Minibinder substitutions against a GYD domain-containing protein

The target was a GYD domain-containing protein from Rhodospirillaceae.

Target sequence: MSKYVFIAKYSIDAIKGMISSPQDRKDAIGKLLSAAGMSMTDCFFSPSSARVVLIAEGPAKARDALVMMIMASGSFDLDSEVIDIVDSDEFIDCMKQAGQLVSAYKAAGQ

Starting binder sequence: SEENKELKKLMVDIMKNLLNVLLKGSPKLEYLKNELDEFEASDKVSKMDMIEFFRGQFKEMDEAQKEMEAAQQ

Modelled complex:
Amino acid sequence: MSKYVFIAKYSIDAIKGMISSPQDRKDAIGKLLSAAGMSMTDCFFSPSSARVVLIAEGPAKARDALVMMIMASGSFDLDSEVIDIVDSDEFIDCMKQAGQLVSAYKAAGQ
Amino acid sequence: SEENKELKKLMVDIMKNLLNVLLKGSPKLEYLKNELDEFEASDKVSKMDMIEFFRGQFKEMDEAQKEMEAAQQ
Repeated sequence: MSKYVFIAKYSIDAIKGMISSPQDRKDAIGKLLSAAGMSMTDCFFSPSSARVVLIAEGPAKARDALVMMIMASGSFDLDSEVIDIVDSDEFIDCMKQAGQLVSAYKAAGQ
Repeated sequence: SEENKELKKLMVDIMKNLLNVLLKGSPKLEYLKNELDEFEASDKVSKMDMIEFFRGQFKEMDEAQKEMEAAQQ
């Protein structure tokens, strides 16, 4: 199971709809995530930038399907982003692994 | 491609799960699920085909939800 940050900007039509009929968008997003077999860690909204920031966990195939459904929904601009994230301990392991690769390459070229 | 076929199947399954939750009791539930079955069986596997099809599904789902909400008022 992997963790992701989804950053999506609402379309102008979606914003107009939400102003006209305010609804619980977190509940709606939660139902989509559950339908995809993903779990919600956190969900935040930025009124100043018309964005939702969603932190969720699930398999990579569910992430890909969710991105496609977000693009298909018509609620968001195509300027949406998904960022795979790891915790601090895993990031340290990634950096140690990178350091080993760099050292091995330099040793061969020296 | 086989990856697009897997993505198509997964998106169909997700939309069925969503429709079952959001359109419970709607006369359009079975119609929209049948459209999903037909799309899954089709040769359409490009990502553009998927985006176009699912955009229509979301629109019909939203319209059906609004109709259900209006009927309860």

All structures and binding outcomes described here are computed predictions, and none comes from an assay.

The first mutant, I51T+F54I+R55E, altered the binder's third helix. Ile51 had packed against target Met68 and Met71, Phe54 had grazed target Ala72, and Arg55 had hydrogen-bonded to the backbone of target Met71 and Ala72. Predicted affinity stood far below that of the template (the best design so far, here the starting binder). No reliable pose emerged. Lost hydrophobic contact and lost hydrogen bonds were both plausible causes.

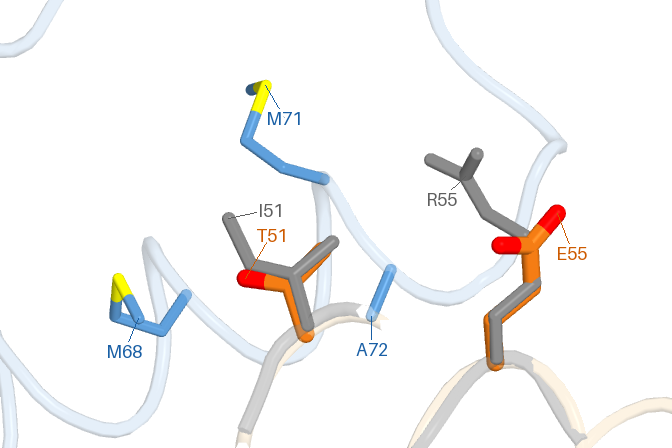
I51T and R55E beside target Met68, Met71 and Ala72, with old side chains in gray, new ones in orange and target residues in blue. Only one of the repeated predictions is pictured each time, with dashes for its possible hydrogen bonds; the text goes by what most predictions agree on, which may be fewer bonds.

Q65E replaced a third-helix glutamine that had no steady contact with the target. It produced essentially unaltered binding in the prediction, and the template was kept. The glutamate found no lasting partner either, which probably explained why the added charge mattered so little.

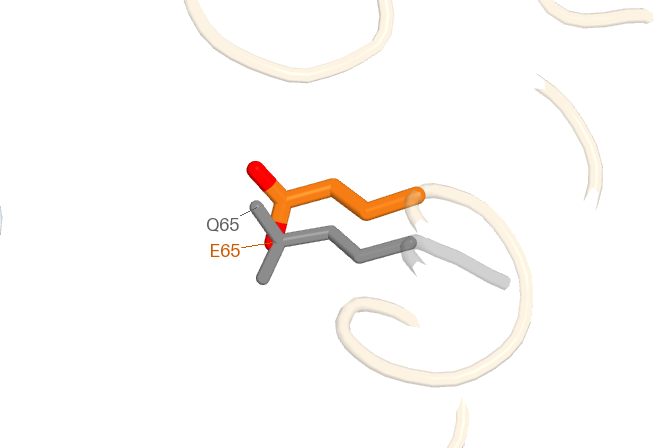
Q65E, with no target residue close enough to be drawn.

In I14L+K47P, the first-helix Ile14 had rested on target Ala35, Ala36 and Met69, and the third-helix Lys47 on target Met68. The likely effect was that binding got much weaker. The binder could not be placed with confidence. Proline tends to disrupt helices and was a natural suspect, but the leucine was not tested separately.

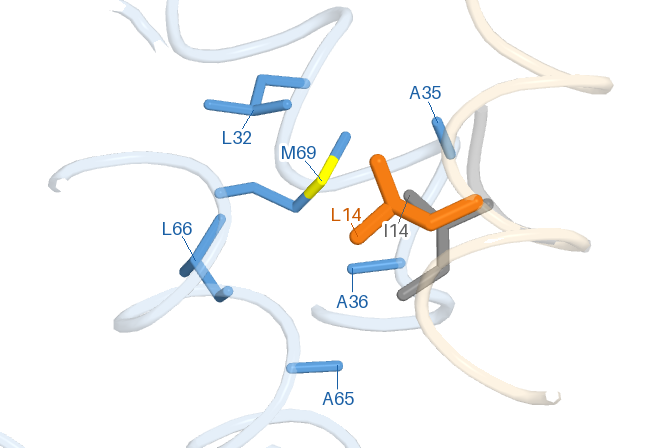
I14L amid target Leu32, Ala35, Ala36, Ala65, Leu66 and Met69.

L10M+F54V+R55Q changed the first-helix Leu10, which had lain against target Lys61 and Ala65, along with Phe54 near target Ala72 and the backbone-binding Arg55. In the model, the mutant appeared far worse at binding the target. Its pose was uncertain. Like the first mutant, it put a beta-branched residue at binder position 54, which may have destabilized the helix, though neither mutant isolated that change.

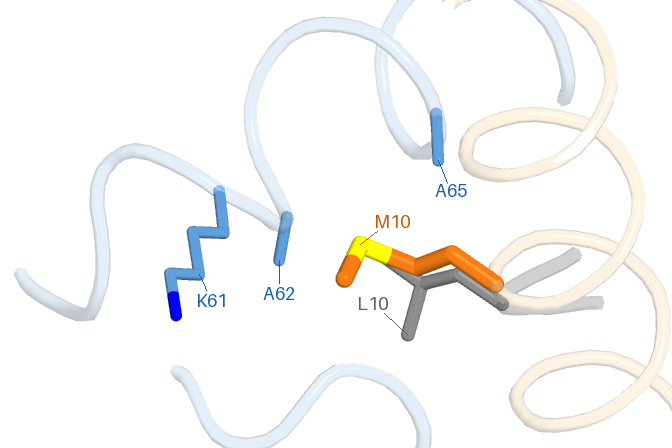
L10M near target Lys61, Ala62 and Ala65.

M11F acted on a first-helix methionine that had nestled against target Ala65, Met68 and Met69. With this substitution, recognition of the target was predicted to deteriorate sharply. No dependable pose remained. As the only change, the phenylalanine was responsible, presumably because a rigid ring could not fit where a flexible chain had lain.

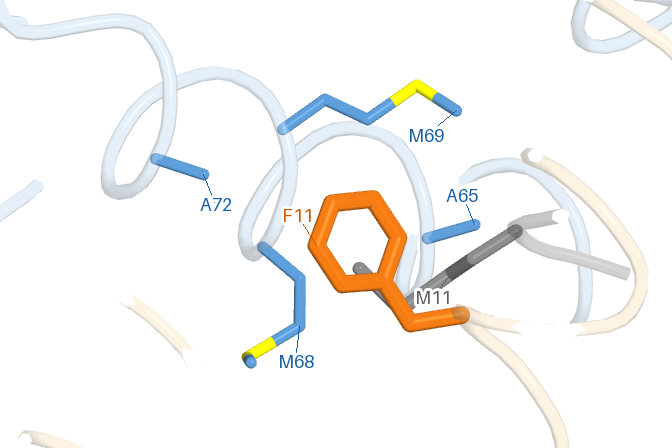
M11F beside target Ala65, Met68, Met69 and Ala72.

I14M+I51L exchanged the isoleucine on target Ala35, Ala36 and Met69 and the one on target Met68 and Met71. The pair left the binder's predicted hold tighter, and this mutant became the template. Met14 kept the old contacts and also reached target Leu32, Ala65 and Leu66, while Leu51 added target Ala72. The longer, unbranched methionine seemed to fill the hydrophobic space between target helices more fully, although the credit could not be divided. Elsewhere, binder Asn17 moved its hydrogen bond from the backbone of target Ala35 to that of Lys31, and binder Arg55 lost its bond to target Ala72.

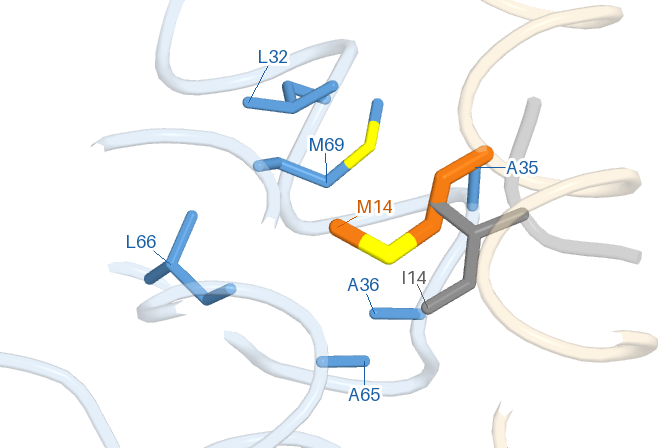
I14M amid target Leu32, Ala35, Ala36, Ala65, Leu66 and Met69.

R55S+D62F+Q65E lay wholly in the third helix. Arg55 by now only brushed target Met71 and Ala72, and neither Asp62 nor Gln65 had a steady partner. Computed affinity stood above that of the template, so all three substitutions were carried forward. Ser55 lightly touched target Ala72, Phe62 grazed target Ser73 and Ser75, and Glu65 formed a salt bridge with Arg25 in a target loop. That bridge was the clearest new interaction. Since Q65E alone had done nothing for the starting binder, its value apparently depended on the other changes made by then.

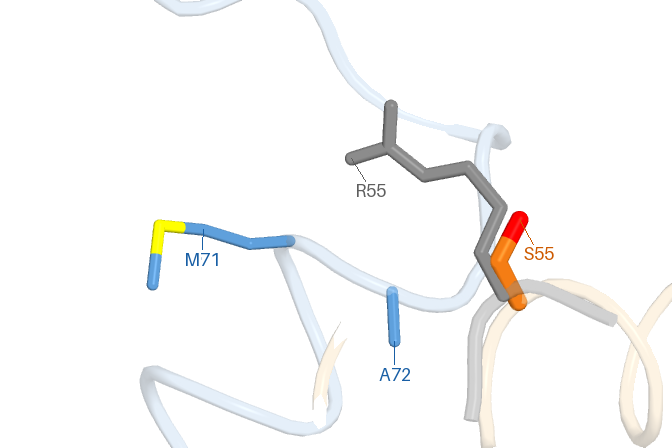
R55S beside target Met71 and Ala72.

L7S+L10F+L51M replaced three leucines. Leu7 had contacted target Asp64, Ala65 and Met68, Leu10 target Ala36, Lys61 and Ala65, and Leu51 target Met68, Met71 and Ala72. What this produced in the model was much weaker binding. There was no trustworthy pose to inspect. Serine would have removed hydrophobic surface and phenylalanine could have crowded the small target alanines, but neither was tested alone.

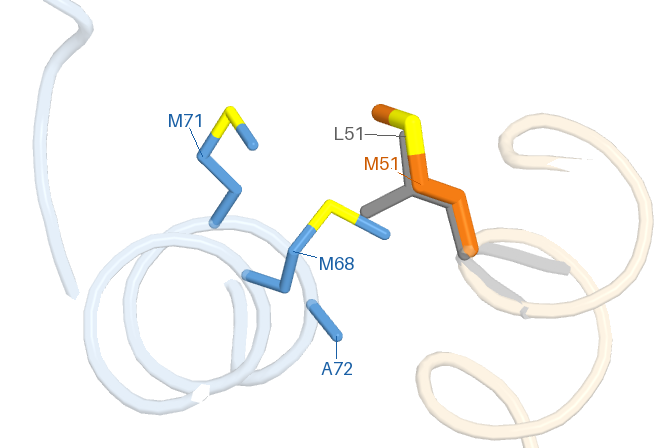
L51M near target Met68, Met71 and Ala72, with the mutant laid onto the template's pose.

E6K+D13L+L18Y changed the first helix, where Glu6 had formed a salt bridge with target Lys61, Asp13 had skimmed target Ala35, and Leu18 had sat against target Ala28 and Leu32. The likely effect was a large weakening of binding. The model settled on no clear pose. Lys6 would have faced a like charge, and tyrosine may have been too bulky and polar for the leucine's place.

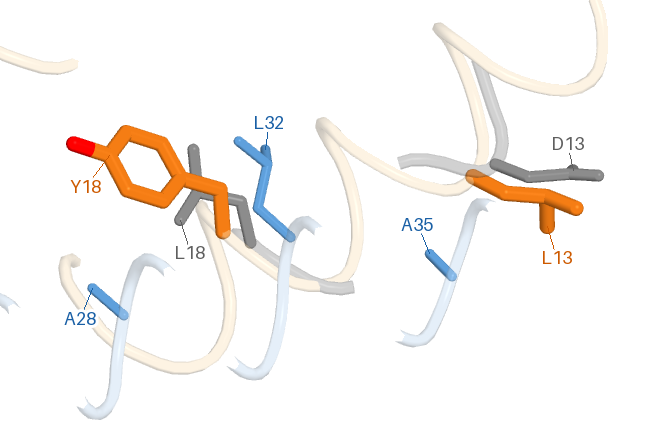
L18Y and D13L near target Ala28, Leu32 and Ala35.

In E6G+V21A+F54Y, Glu6 had paired with target Lys61, the first-helix Val21 had packed against target Ala28 and Lys31, and Phe54 had lightly touched target Met69 and Ala72. The mutant appeared far worse at binding in the model. Gly6 lost the salt bridge, Ala21 retained only target Lys31, and Tyr54 merely grazed target Ala72. Binder Met14 picked up target Ala35, but trimming contacts at both ends of the first helix probably cost more.

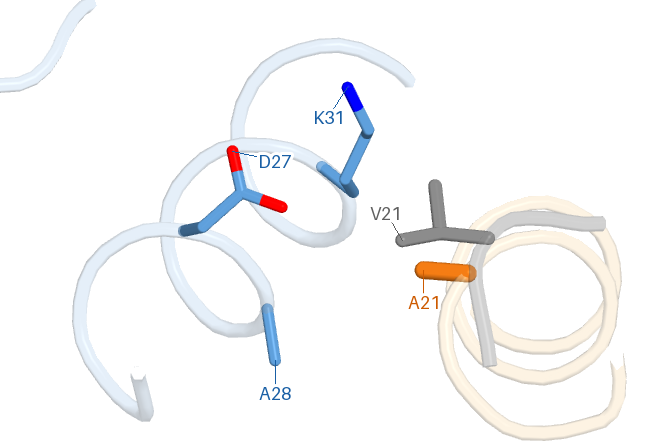
V21A beside target Asp27, Ala28 and Lys31.

K47M+L51M+E65L altered Lys47 on target Met68, Leu51 on target Met68, Met71 and Ala72, and Glu65, the partner of target Arg25. Recognition was expected to deteriorate greatly with these substitutions. Both methionines preserved the old contacts, but Leu65 had no steady partner, and binder Leu18, Val21 and Leu22 all came away from target Ala28. Losing the salt bridge may have loosened that end of the interface, although the methionines could have contributed.

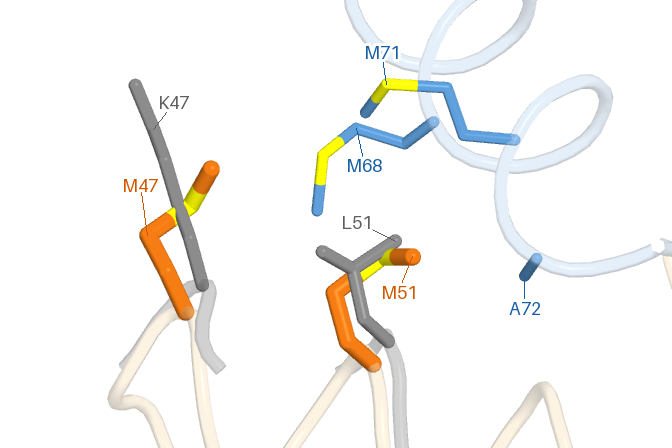
L51M and K47M beside target Met68, Met71 and Ala72.

M14I+F62D restored two starting residues. Met14 had contacted target Leu32, Ala36, Ala65, Leu66 and Met69, while Phe62 had only brushed target Ser73 and Ser75. The reversions left the modelled hold looser than the template's. Ile14 fell back to target Ala35, Ala36 and Met69, and Asp62 made no lasting contact. Binder Leu10 also lost target Ala36, and binder Leu18 lost target Ala28. This supported the idea that methionine's reach mattered, without excluding a role for Phe62.

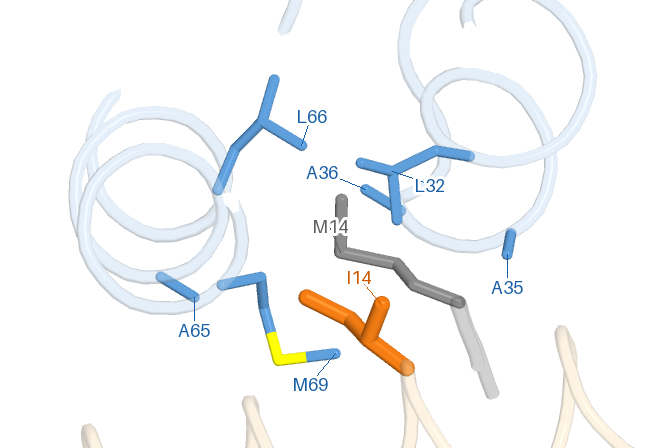
M14I amid target Leu32, Ala35, Ala36, Ala65, Leu66 and Met69.

E65S changed only the glutamate paired with target Arg25. Predicted affinity stood below that of the template. Ser65 made no steady contact, binder Glu69 lost a hydrogen bond to target Gln23, and binder Leu18 and Leu22 left target Ala28. This single substitution showed that the glutamate mattered in this template, probably because its salt bridge steadied the neighboring contacts.

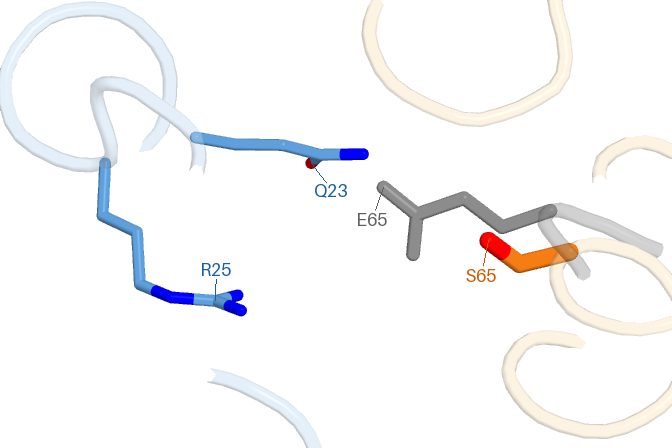
E65S near target Gln23 and Arg25.

In N17L+F54Y, the first-helix Asn17 had hydrogen-bonded to the backbone of target Lys31 and rested on target Ala35, while Phe54 had skimmed target Met69 and Ala72. The pair produced far weaker predicted binding. No convincing pose was found. Leucine might have been too large so near the target helix, but F54Y had also appeared in an earlier poor mutant and remained a suspect.

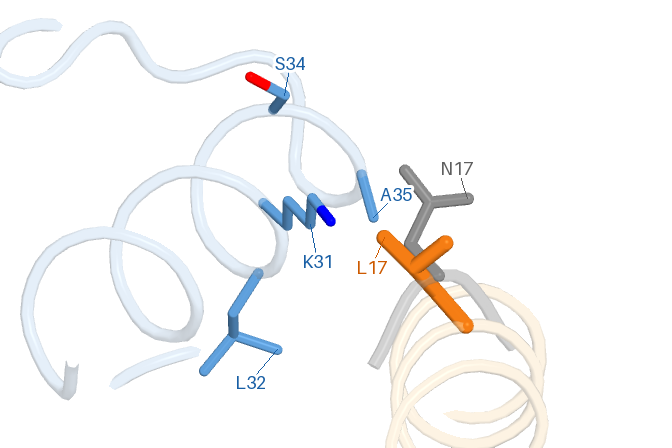
N17L beside target Lys31, Leu32, Ser34 and Ala35.

M14I+L22N+E65M replaced Met14 between the target helices, the first-helix Leu22 on target Ala28, and Glu65 opposite target Arg25. The likely effect was that binding got much weaker. Ile14 missed target Leu32 and Leu66, Asn22 barely reached target Lys31, and Met65 had no steady partner. New contacts from binder Leu18 to target Ala35 and from binder Phe54 to target Met69 apparently could not offset the lost packing and salt bridge.

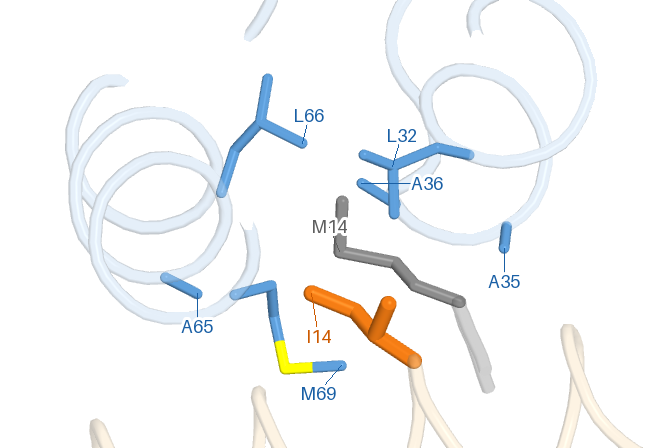
M14I with target Leu32, Ala35, Ala36, Ala65, Leu66 and Met69.

N17A removed the amide that had bonded to the backbone of target Lys31 and lain against target Ala35. In the model, it appeared to leave the binder better at binding the target, and it was adopted. Ala17 only lightly touched target Lys31, Leu32 and Ala35, so the contacts did not explain the gain. The hydrogen bond was evidently dispensable, and alanine may have helped through its small size and its preference for helices.

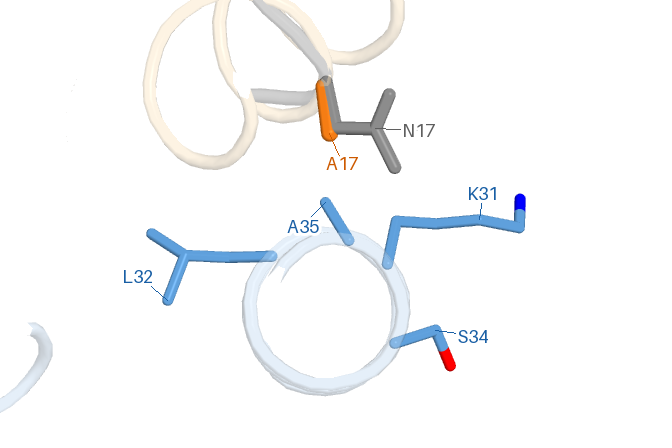
N17A beside target Lys31, Leu32, Ser34 and Ala35.

That mutant was the best design overall. It carried I14M+N17A+I51L+R55S+D62F+Q65E, had a confidently modelled interface, and was predicted to bind far better than the starting binder.

Final binder sequence: SEENKELKKLMVDMMKALLNVLLKGSPKLEYLKNELDEFEASDKVSKMDMLEFFSGQFKEMFEAEKEMEAAQQ

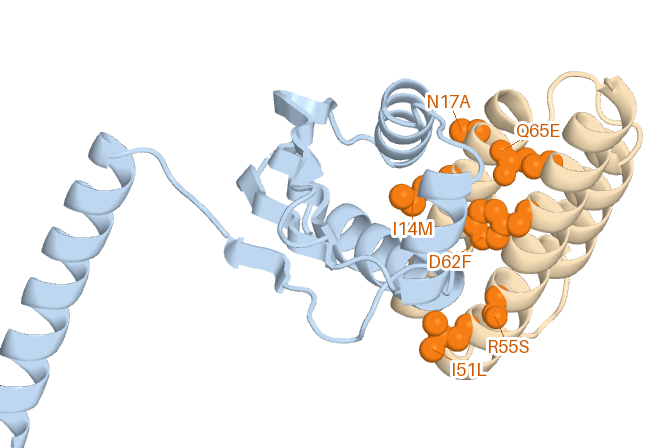
The final complex, with the target in pale blue, the binder in pale orange and side chains that differ from the start as orange spheres.

Overall, the predictions favored aliphatic side chains against the target's alanine- and methionine-rich helices. At the center, binder Met11 lay on target Ala65, Met68 and Met69, and binder Met14 reached target Leu32 and Leu66. Binder Leu7 and Leu10 covered the area around target Ala65, and binder Leu18, Val21 and Leu22 covered target Ala28. From the third helix, Lys47, Leu51 and Phe58, the last never varied, packed along target Met68 to Ser73. At the edges, the favored design offered acidic residues, with Glu6 near target Lys61, Glu65 bridging to target Arg25, and Glu69 hydrogen-bonding to target Ser21 and Gln23. Binder position 17 did best with a small alanine.

The clearest things to avoid, according to the predictions, were phenylalanine at binder position 11 and loss of the glutamate at 65 once its salt bridge had formed. Evidence from combined substitutions also argued, less directly, against aromatic rings at binder positions 10 and 18, smaller or polar residues in place of the packing leucines and valine, proline within a helix, and replacement of binder Glu6, Met14 or Phe54.